Side-chain changes in a nanobody modelled against an XRE family regulator

Target, an XRE family transcriptional regulator from Sphingomonadaceae (possibly a single domain): MKTIYAACLSRLGLSQSEAASRHGVRIDTVKSWSAGRNPVPQGAWDDLRAYEAQIVDRSEGIREAWESNGEIREIVATWQDARGLMALADFVLNAPVRPG

Starting binder, a 125-residue nanobody (VHH): QVQLVETGGGLVQTGGSLRLSCKASGRTASILTMGWFRQAPGKERDFVAKIHWSFGTTTYADSVKGRFTISRDNASNMVYLLMNNLKPEDTAVYYCAAGYDNPPGYWSVSEVDYWGQGTQVTVSS

Predicted starting complex, target first:
């Protein structure tokens, strides 16, 4: 990874194409930010923060459903977008382990 | 998780102006797009305007371009719709809308994640 912006995309599970779409900018602009050729505007950082908040919200929803139903049901089957997949992966890797 | 409250509706004469306000509260950090729709009696809820919360990029329905201006105040979690040169056909309930995504082009009703209660705008002849 060449820049903090690129590291944030990787951490969030966002491709450059997905990031460009969310920001409403050309993919070349995102490539430039990722490579450090141009400075990253505040709006791009704010957008990434909003995306992280959306992942957190989904993770909380998965946990609440699990606590309500007692088992992980359909978690793997129901989430198809990148935010949902990141939240589901995080839940699966950190899911509570029952004693005994 | 997000609550939207509209204010500023009312009765106004043709050619007049009105400013609608919408305050977002709750888990607003996750919102990427805010905007306005309207619904006239017996009609479907129609897109009016939207604004990208982070970049401030705006999109307007053709019927309101040049007359309406959407703006935001991130510090207060407010979005505004300034409506100039109002016409009787602008009479509707105006709904504040918020969403997690900013799809290209007009915003469809099915893409909205949160709605306000609506505020009535009536434009008299």
């Amino acid at each position: 990874m060449k820049t903090i912006y690129a590291a944030c995309l990787s951490r969030l599970g966002l491709s450059q194409s997905e990031a460009a779409s969310r920001h409403g900018v050309r993919i070349d602009t995102v490539k430039s930010w990722s490579a450090g050729r141009n400075p990253v505007p505040q709006g791009a950082w704010d957008d990434l923060r909003a995306y992280e908040a959306q992942i957190v919200d989904r993770s909380e929803g998965i946990r609440e459903a699990w606590e309500s139903n007692g088992e992980i049901r359909e978690i793997v089957a129901t989430w198809q977008d990148a935010r949902g997949l990141m939240a589901l992966a995080d839940f699966v890797l950190n899911a509570p382990v029952r004693p005994g | 998780q997000v609550q939207l409250v509209e204010t500023g509706g009312g009765l106004v004469q043709t050619g007049g102006s009105l400013r609608l306000s919408c305050k977002a509260s709750g888990r607003t950090a996750s919102i990427l797009t805010m905007g306005w729709f309207r619904q006239a009696p017996g009609k479907e809820r129609d897109f009016v305007a939207k604004i990208h919360w982070s970049f401030g990029t705006t999109t307007y329905a053709d019927s309101v371009k040049g007359r309406f201006t959407i703006s935001r105040d991130n510090a207060s979690n407010m979005v505004y719709l300034l409506m100039n040169n109002l016409k009787p056909e602008d009479t509707a309930v105006y709904y504040c809308a918020a969403g997690y995504d900013n799809p290209p082009g007009y915003w469809s009703v099915s893409e909205v994640d949160y709605w306000g209660q609506g505020t009535q705008v009536t434009v008299s002849s």

The site was mostly helical and included target Arg22, His23, the stretch from Gly43 to Glu60, and Arg83. Binder CDR1 lay against target Ala53, Gln54, Asp57 and Glu60, CDR2 against Arg22, His23 and Gly43 to Asp47, and CDR3 against Arg22, Gln54 and Arg83. Numbering was sequential along each chain rather than by an antibody scheme, and all changes were in the binder. Nothing was measured in the laboratory; every structure and effect was computed.

Once p.Ile31Thr + p.Tyr100Leu was considered, binding was expected to decrease relative to the starting sequence. Binder Ile31 had only grazed target Ala50, while Tyr100 had packed against target Gln54 and hydrogen-bonded through the backbone to Arg22 and Gln54. The mutant could not be placed reliably, and this pair alone could not show which change was responsible.

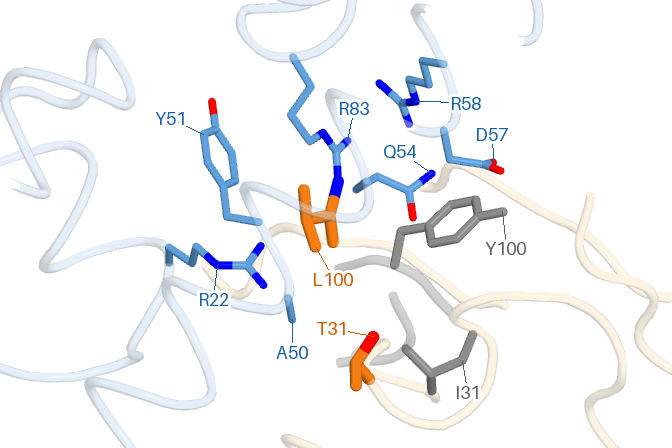
p.Ile31Thr + p.Tyr100Leu near target Arg22, Ala50 and Gln54, with old side chains gray, new ones orange and target residues blue. In every panel, a dashed line is a polar contact in that particular model; the text counts only contacts that most of the models share.

With p.Arg27Gln introduced, predicted affinity held about steady. Binder Arg27 had formed salt bridges with target Asp57 and Glu60, which neutral glutamine hardly reached. These charge pairs apparently contributed little, perhaps because water competed for them. The parent sequence was retained.

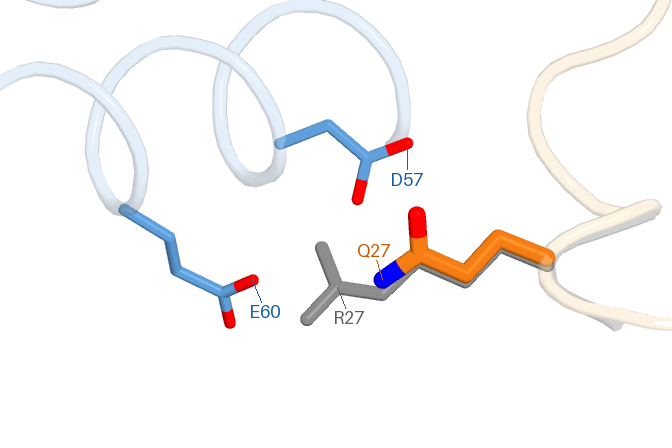
p.Arg27Gln beside target Asp57 and Glu60.

Our model suggested that p.Ser54Leu + p.Phe55Asn hindered recognition of the target. Binder Ser54 had nestled against target Gly43, Asp46 and Asp47, hydrogen-bonding to the Asp47 backbone, and Phe55 had covered target His23, Gly43 and Ala44. No dependable binding mode emerged. Leucine may have crowded the helix, or asparagine may have supplied too little nonpolar surface.

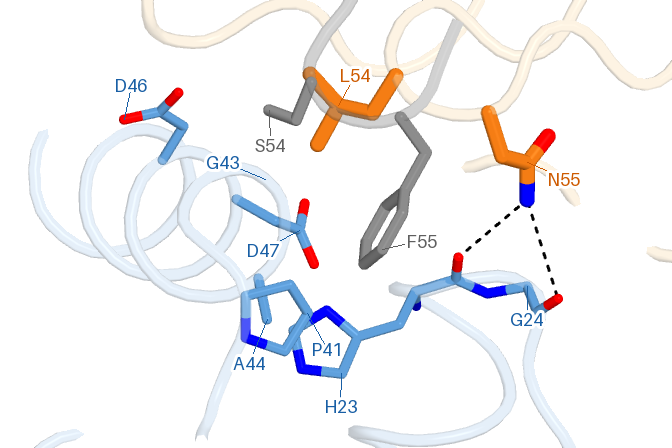
p.Ser54Leu + p.Phe55Asn near target His23, Gly43, Ala44, Asp46 and Asp47.

The mutant p.Ser54Asn + p.Phe55Tyr was evaluated and was predicted to bind more weakly than the parent sequence. Its orientation on the target was uncertain, although binder position 54 stayed polar and position 55 aromatic. Both side chains grew, which may have been difficult to accommodate so close to the target backbone at Gly43.

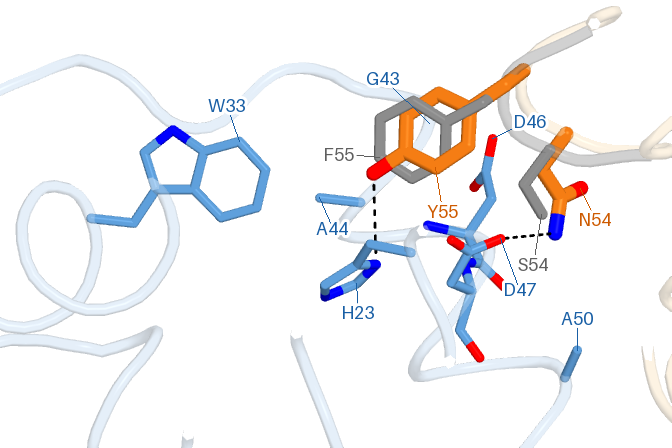
p.Ser54Asn + p.Phe55Tyr near target His23, Trp33, Gly43 and Asp47.

Once p.Ser30Gly + p.Ser54Lys was considered, binding was expected to fall below that of the parent sequence. Binder Ser30 had rested on target Ala53 and Gln54, with a backbone hydrogen bond to Gln54 and another hydrogen bond to Asp57. Lysine at binder position 54 offered a charge complementary to target Asp46 and Asp47, but was much longer than serine. The complex was too uncertain to show either change's effect.

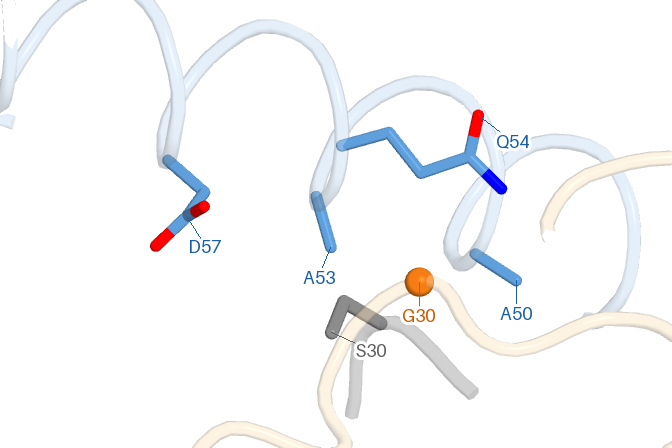
p.Ser30Gly beside target Ala50, Ala53, Gln54 and Asp57.

With p.Tyr100Leu introduced alone, predicted affinity rose. Binder Leu100 preserved the backbone hydrogen bonds to target Arg22 and Gln54 and the packing against Gln54, so the aromatic ring was dispensable. Elsewhere, binder Leu32 gained packing against target Arg22, Phe55 reached target Pro41, and Asn102 hydrogen-bonded to the target Ser21 backbone. The smaller side chain may have let the loops settle more closely. The result also implicated p.Ile31Thr in the first mutant's decline. This mutant became the parent sequence.

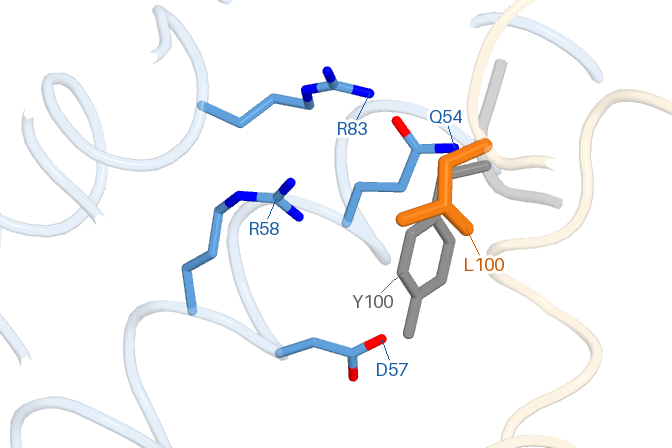
p.Tyr100Leu near target Gln54, Asp57, Arg58 and Arg83.

Our model suggested that p.Phe55His + p.Leu100Val greatly hindered recognition, and it gave no reliable complex. In the parent sequence, binder Phe55 had contacted target His23, Trp33, Pro41, Gly43 and Ala44, a largely nonpolar patch probably less suited to histidine. Valine, shorter and branched next to the backbone, may also have disturbed the contacts that binder Leu100 made with target Arg22 and Gln54.

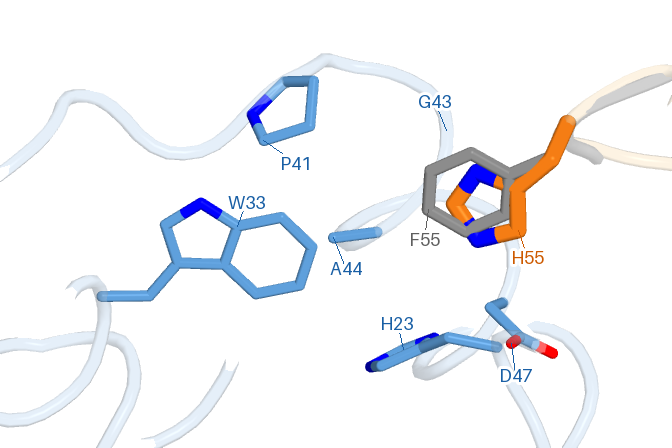
p.Phe55His laid onto the earlier design's pose, near target His23, Trp33, Pro41 and Ala44.

Evaluated by itself, p.Phe55Tyr was predicted to bind far more weakly than the parent sequence. A single added hydroxyl left the binder without a well-defined position. The patch around target His23, Trp33 and Pro41 probably lacked either room or a hydrogen-bonding partner for that group. This change could thus have sufficed to weaken the earlier mutant containing it.

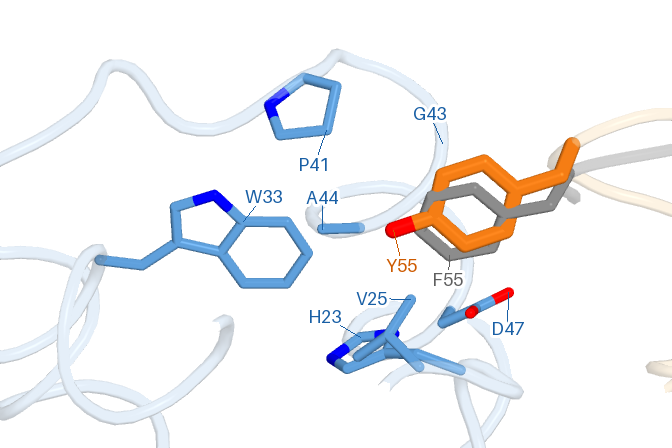
p.Phe55Tyr near target His23, Val25, Trp33, Pro41 and Ala44.

Once p.Leu32Lys + p.Leu100Phe + p.Asp101Pro was considered, binding was expected to decrease sharply. Binder Leu32 and Leu100 had both contacted target Arg22, and Asp101 had formed salt bridges with target Arg22 and Arg83. The mutant put a positive charge near those arginines, restored a bulky ring, and replaced the acid with backbone-constraining proline. Any of these could have explained the lack of a credible complex.

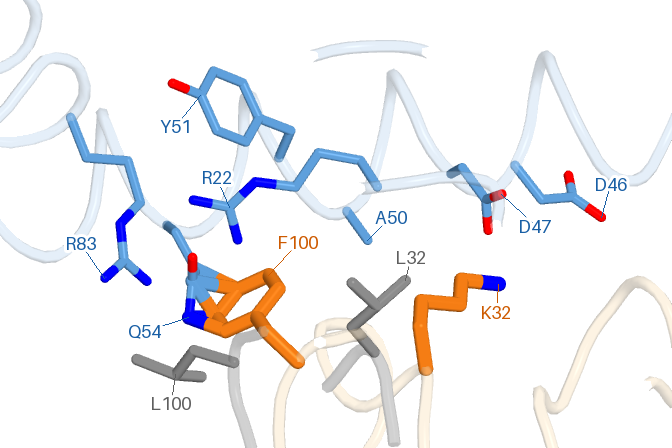
p.Leu32Lys + p.Leu100Phe near target Arg22, Asp47, Gln54 and Arg83.

With p.Leu32Phe + p.Ser54Leu + p.Phe55Trp introduced, predicted affinity fell steeply. All three side chains grew where the binder already met the target: position 32 at target Arg22, position 54 at Gly43, Asp46 and Asp47, and position 55 at the Trp33 patch. Crowding was plausible, but the modelled arrangement was too uncertain to locate a clash.

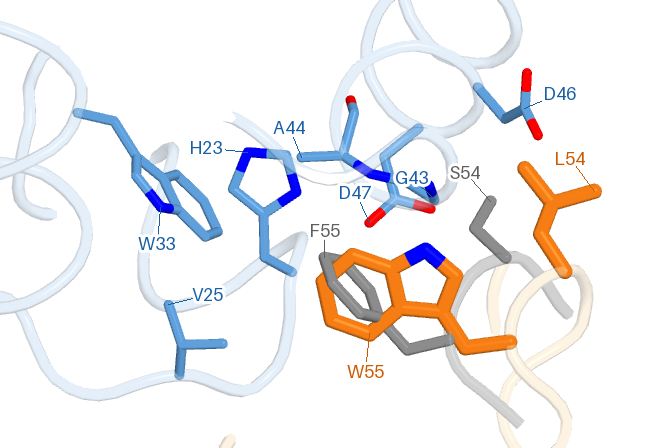
p.Ser54Leu + p.Phe55Trp near target His23, Trp33, Gly43, Asp46 and Asp47.

Our model suggested that p.Ser30Trp + p.Ser54Asp + p.Asp101Tyr severely hindered recognition. Tryptophan replaced a small binder residue lying against target Ala53 and Gln54, aspartate brought negative charge toward target Asp46 and Asp47, and tyrosine removed the partner of target Arg22 and Arg83. With no trustworthy placement, bulk, repulsion and lost charge pairing could not be distinguished.

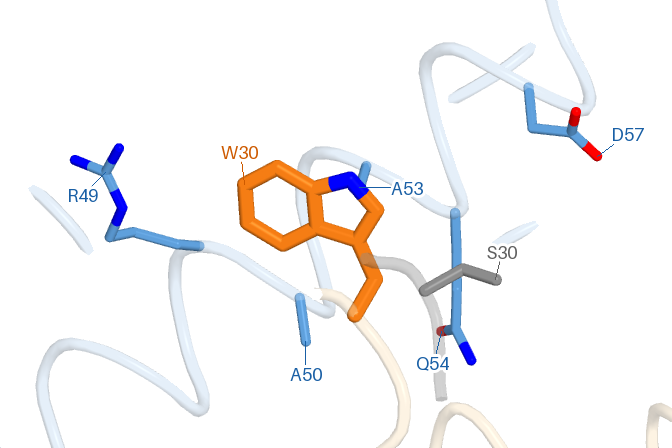
p.Ser30Trp near target Arg49, Ala50, Ala53, Gln54 and Asp57.

The mutant p.Arg27His + p.Asp101Trp was evaluated and was predicted to bind much more weakly than the parent sequence, with no clear docking arrangement. It removed the charged partners of both target Asp57 and Glu60 and target Arg22 and Arg83. Because binder position 27 had earlier tolerated glutamine, the bulky, uncharged Trp101 was the likelier cause, though it was not tested alone.

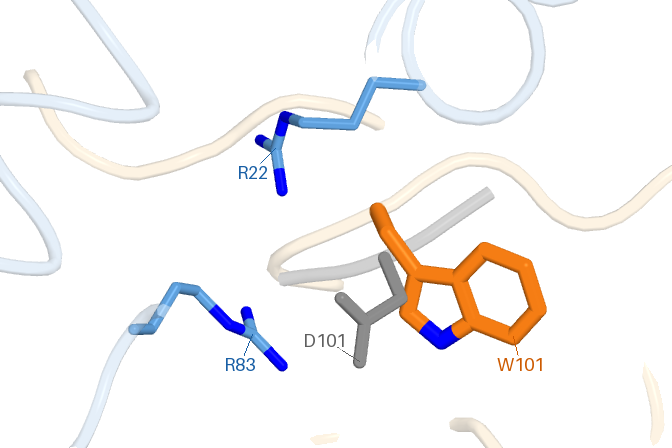
p.Asp101Trp beside target Arg22 and Arg83.

Once p.Ser30Gly + p.Leu32Asn was considered, binding was expected to increase relative to the parent sequence. Binder Gly30 gave up packing against target Ala53 but kept the backbone hydrogen bond to Gln54. Where binder Leu32 had only leaned on target Arg22, Asn32 hydrogen-bonded to the Arg22 backbone and to Asp47, a plausible advantage on this polar surface. Binder His52 gained packing against target Asp47, while Phe55 lost its contact with target Pro41. Both changes were carried forward.

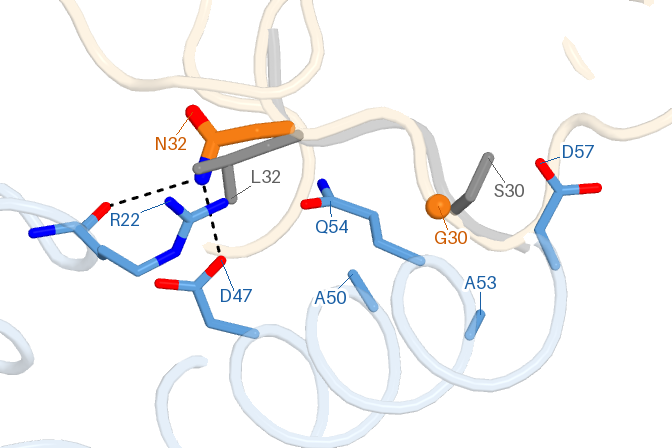
p.Ser30Gly + p.Leu32Asn near target Arg22, Asp47, Ala53 and Gln54.

With p.Gly30Ser introduced, predicted affinity fell. The restored binder serine packed against target Ala53 and Gln54 and kept the backbone hydrogen bond, but binder Asn32 lost its bond to the target Arg22 backbone. Glycine therefore helped in this background, perhaps by letting CDR1 approach more closely or bend more freely. By inference, Lys54 was the likelier liability in p.Ser30Gly + p.Ser54Lys.

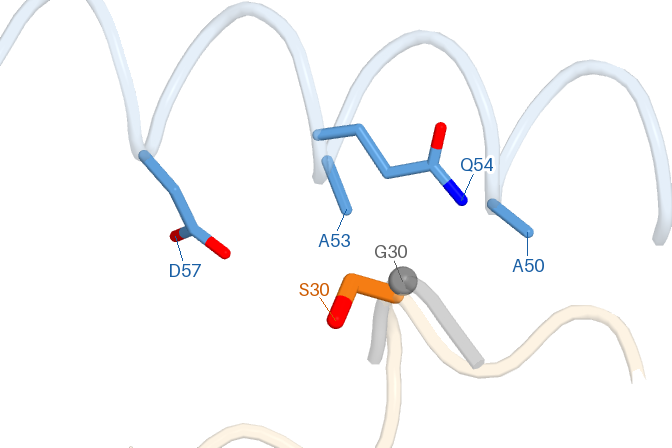
p.Gly30Ser beside target Ala50, Ala53, Gln54 and Asp57.

Our model suggested that p.Asp101Ser hindered recognition. Binder Asp101 had paired with target Arg22 and Arg83, whereas serine made only a marginal contact with Arg22. Binder Asn32 again lost its bond to the target Arg22 backbone. This single change supported a role for negative charge at position 101, consistent with the earlier mutants that lacked it.

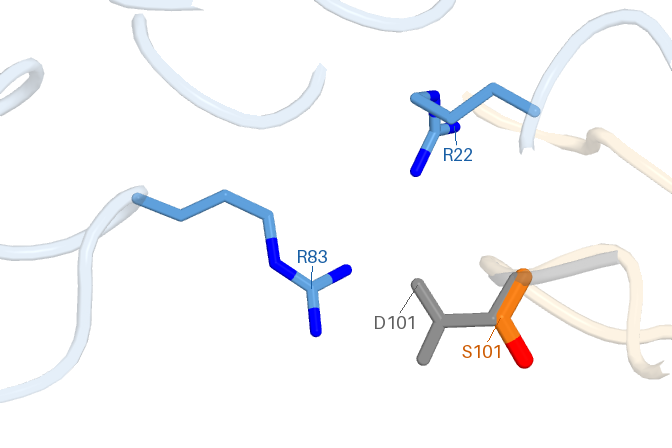
p.Asp101Ser beside target Arg22 and Arg83.

On evaluation, p.Ala29Met + p.His52Gln + p.Asn102His was predicted to bind far more weakly than the parent sequence. Binder Ala29 had only brushed target Ala50 and Ala53. Binder His52 had hydrogen-bonded to the target Arg22 backbone and packed against His23 and Asp47, while Asn102 had bonded to the target Ser21 and Arg22 backbones and packed against Arg22. Such bonds depend on precise reach, which the replacements may have lacked, but the mutant could not be positioned well enough to tell.

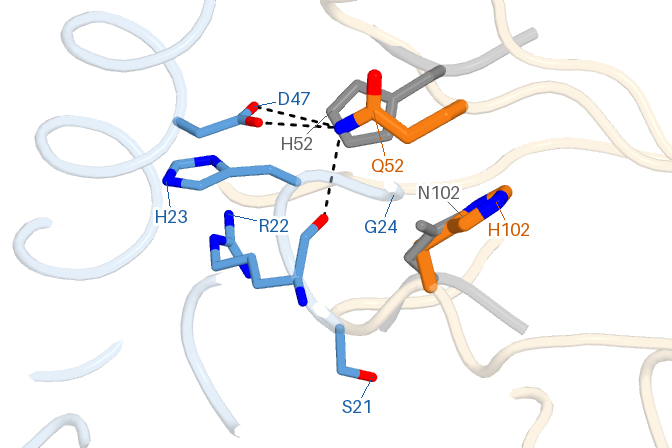
p.His52Gln + p.Asn102His near target Ser21, Arg22, His23 and Asp47.

Once p.Asn32Thr + p.Asp101Glu + p.Ser108Arg was considered, binding was expected to exceed that of the parent sequence. Binder Thr32 hydrogen-bonded to target Arg22 and Gln54, replacing the asparagine's bonds to the Arg22 backbone and Asp47. Binder Glu101 kept the salt bridge to target Arg83 but not to Arg22, and His52 lost its packing against target His23. Binder position 108 made no persistent target contact before or after. The contacts did not clearly explain the gain or assign it to one change. All three were carried forward.

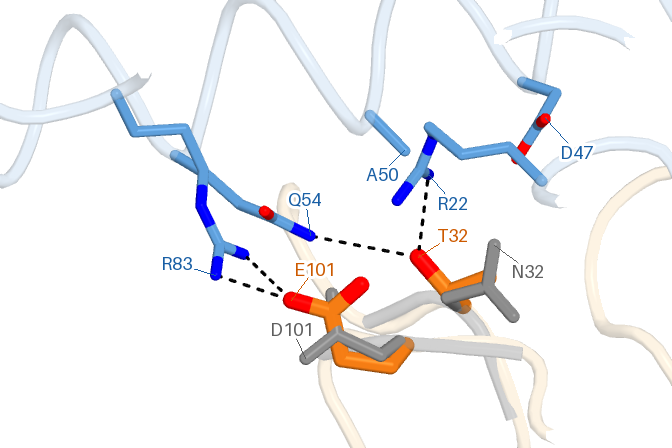
p.Asn32Thr + p.Asp101Glu near target Arg22, Asp47, Gln54 and Arg83.

With p.Thr32Leu + p.Glu101Asp introduced, predicted affinity fell. Binder Leu32 packed against target Arg22 in place of the threonine's hydrogen bonds, and Asp101 again paired with both target arginines. Binder His52 and Ser54 traded packing against target Asp47 for hydrogen bonds to it, and Phe55 gained target Pro41 but lost Trp33. Since Arg108 remained, the result favored Thr32 and Glu101 as a pair without separating them. The parent sequence was retained.

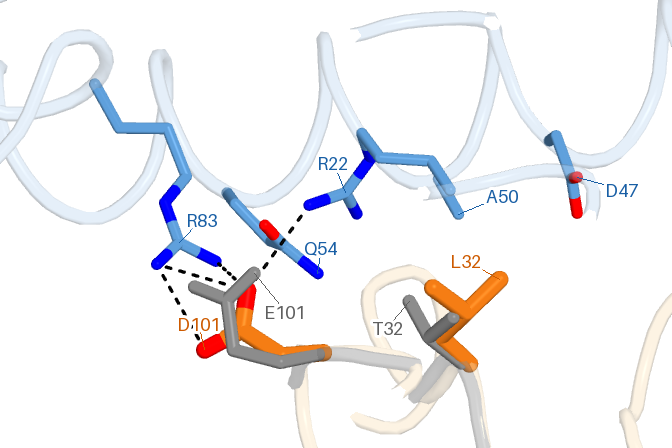
p.Thr32Leu + p.Glu101Asp near target Arg22, Asp47, Gln54 and Arg83.

The best design carried p.Ser30Gly + p.Leu32Thr + p.Tyr100Leu + p.Asp101Glu + p.Ser108Arg. Its predicted binding was far better than that of the starting binder, although confidence in the modelled interface was only moderate.

Final sequence: QVQLVETGGGLVQTGGSLRLSCKASGRTAGITTMGWFRQAPGKERDFVAKIHWSFGTTTYADSVKGRFTISRDNASNMVYLLMNNLKPEDTAVYYCAAGLENPPGYWRVSEVDYWGQGTQVTVSS

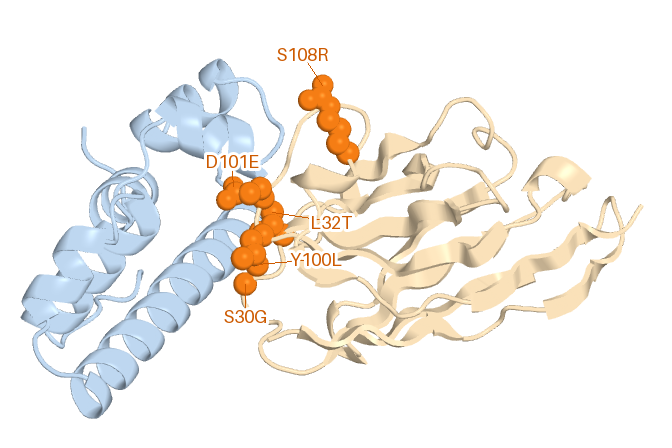
The whole final complex, with the target pale blue, the binder pale orange and side chains differing from the start shown as orange spheres.

Overall, the predictions favored a binder that met target Arg22 and Gln54 with hydrogen bonds from compact residues. In CDR1, this meant glycine at binder position 30, bonding through the backbone to target Gln54, and a small polar residue at position 32, although threonine and asparagine were only tried alongside other changes. In CDR3, they favored leucine over tyrosine at position 100 and an acid at 101 facing target Arg83. Binder His52 and Asn102 bonded to the target backbone around Arg22, but neither was tested alone. In CDR2, they favored a small serine at position 54 against target Gly43, Asp46 and Asp47, and phenylalanine at 55 on target His23, Trp33, Gly43 and Ala44. The salt bridges of binder Arg27 appeared dispensable, and Arg108 had no demonstrated role.

The predictions argued against replacing binder Phe55, even with tyrosine, and against removing the negative charge at position 101. Less directly, because these changes came only in combinations, they also disfavored enlarging binder Ser54, placing bulky aromatic residues at positions 30 and 32, and replacing Ile31 with threonine.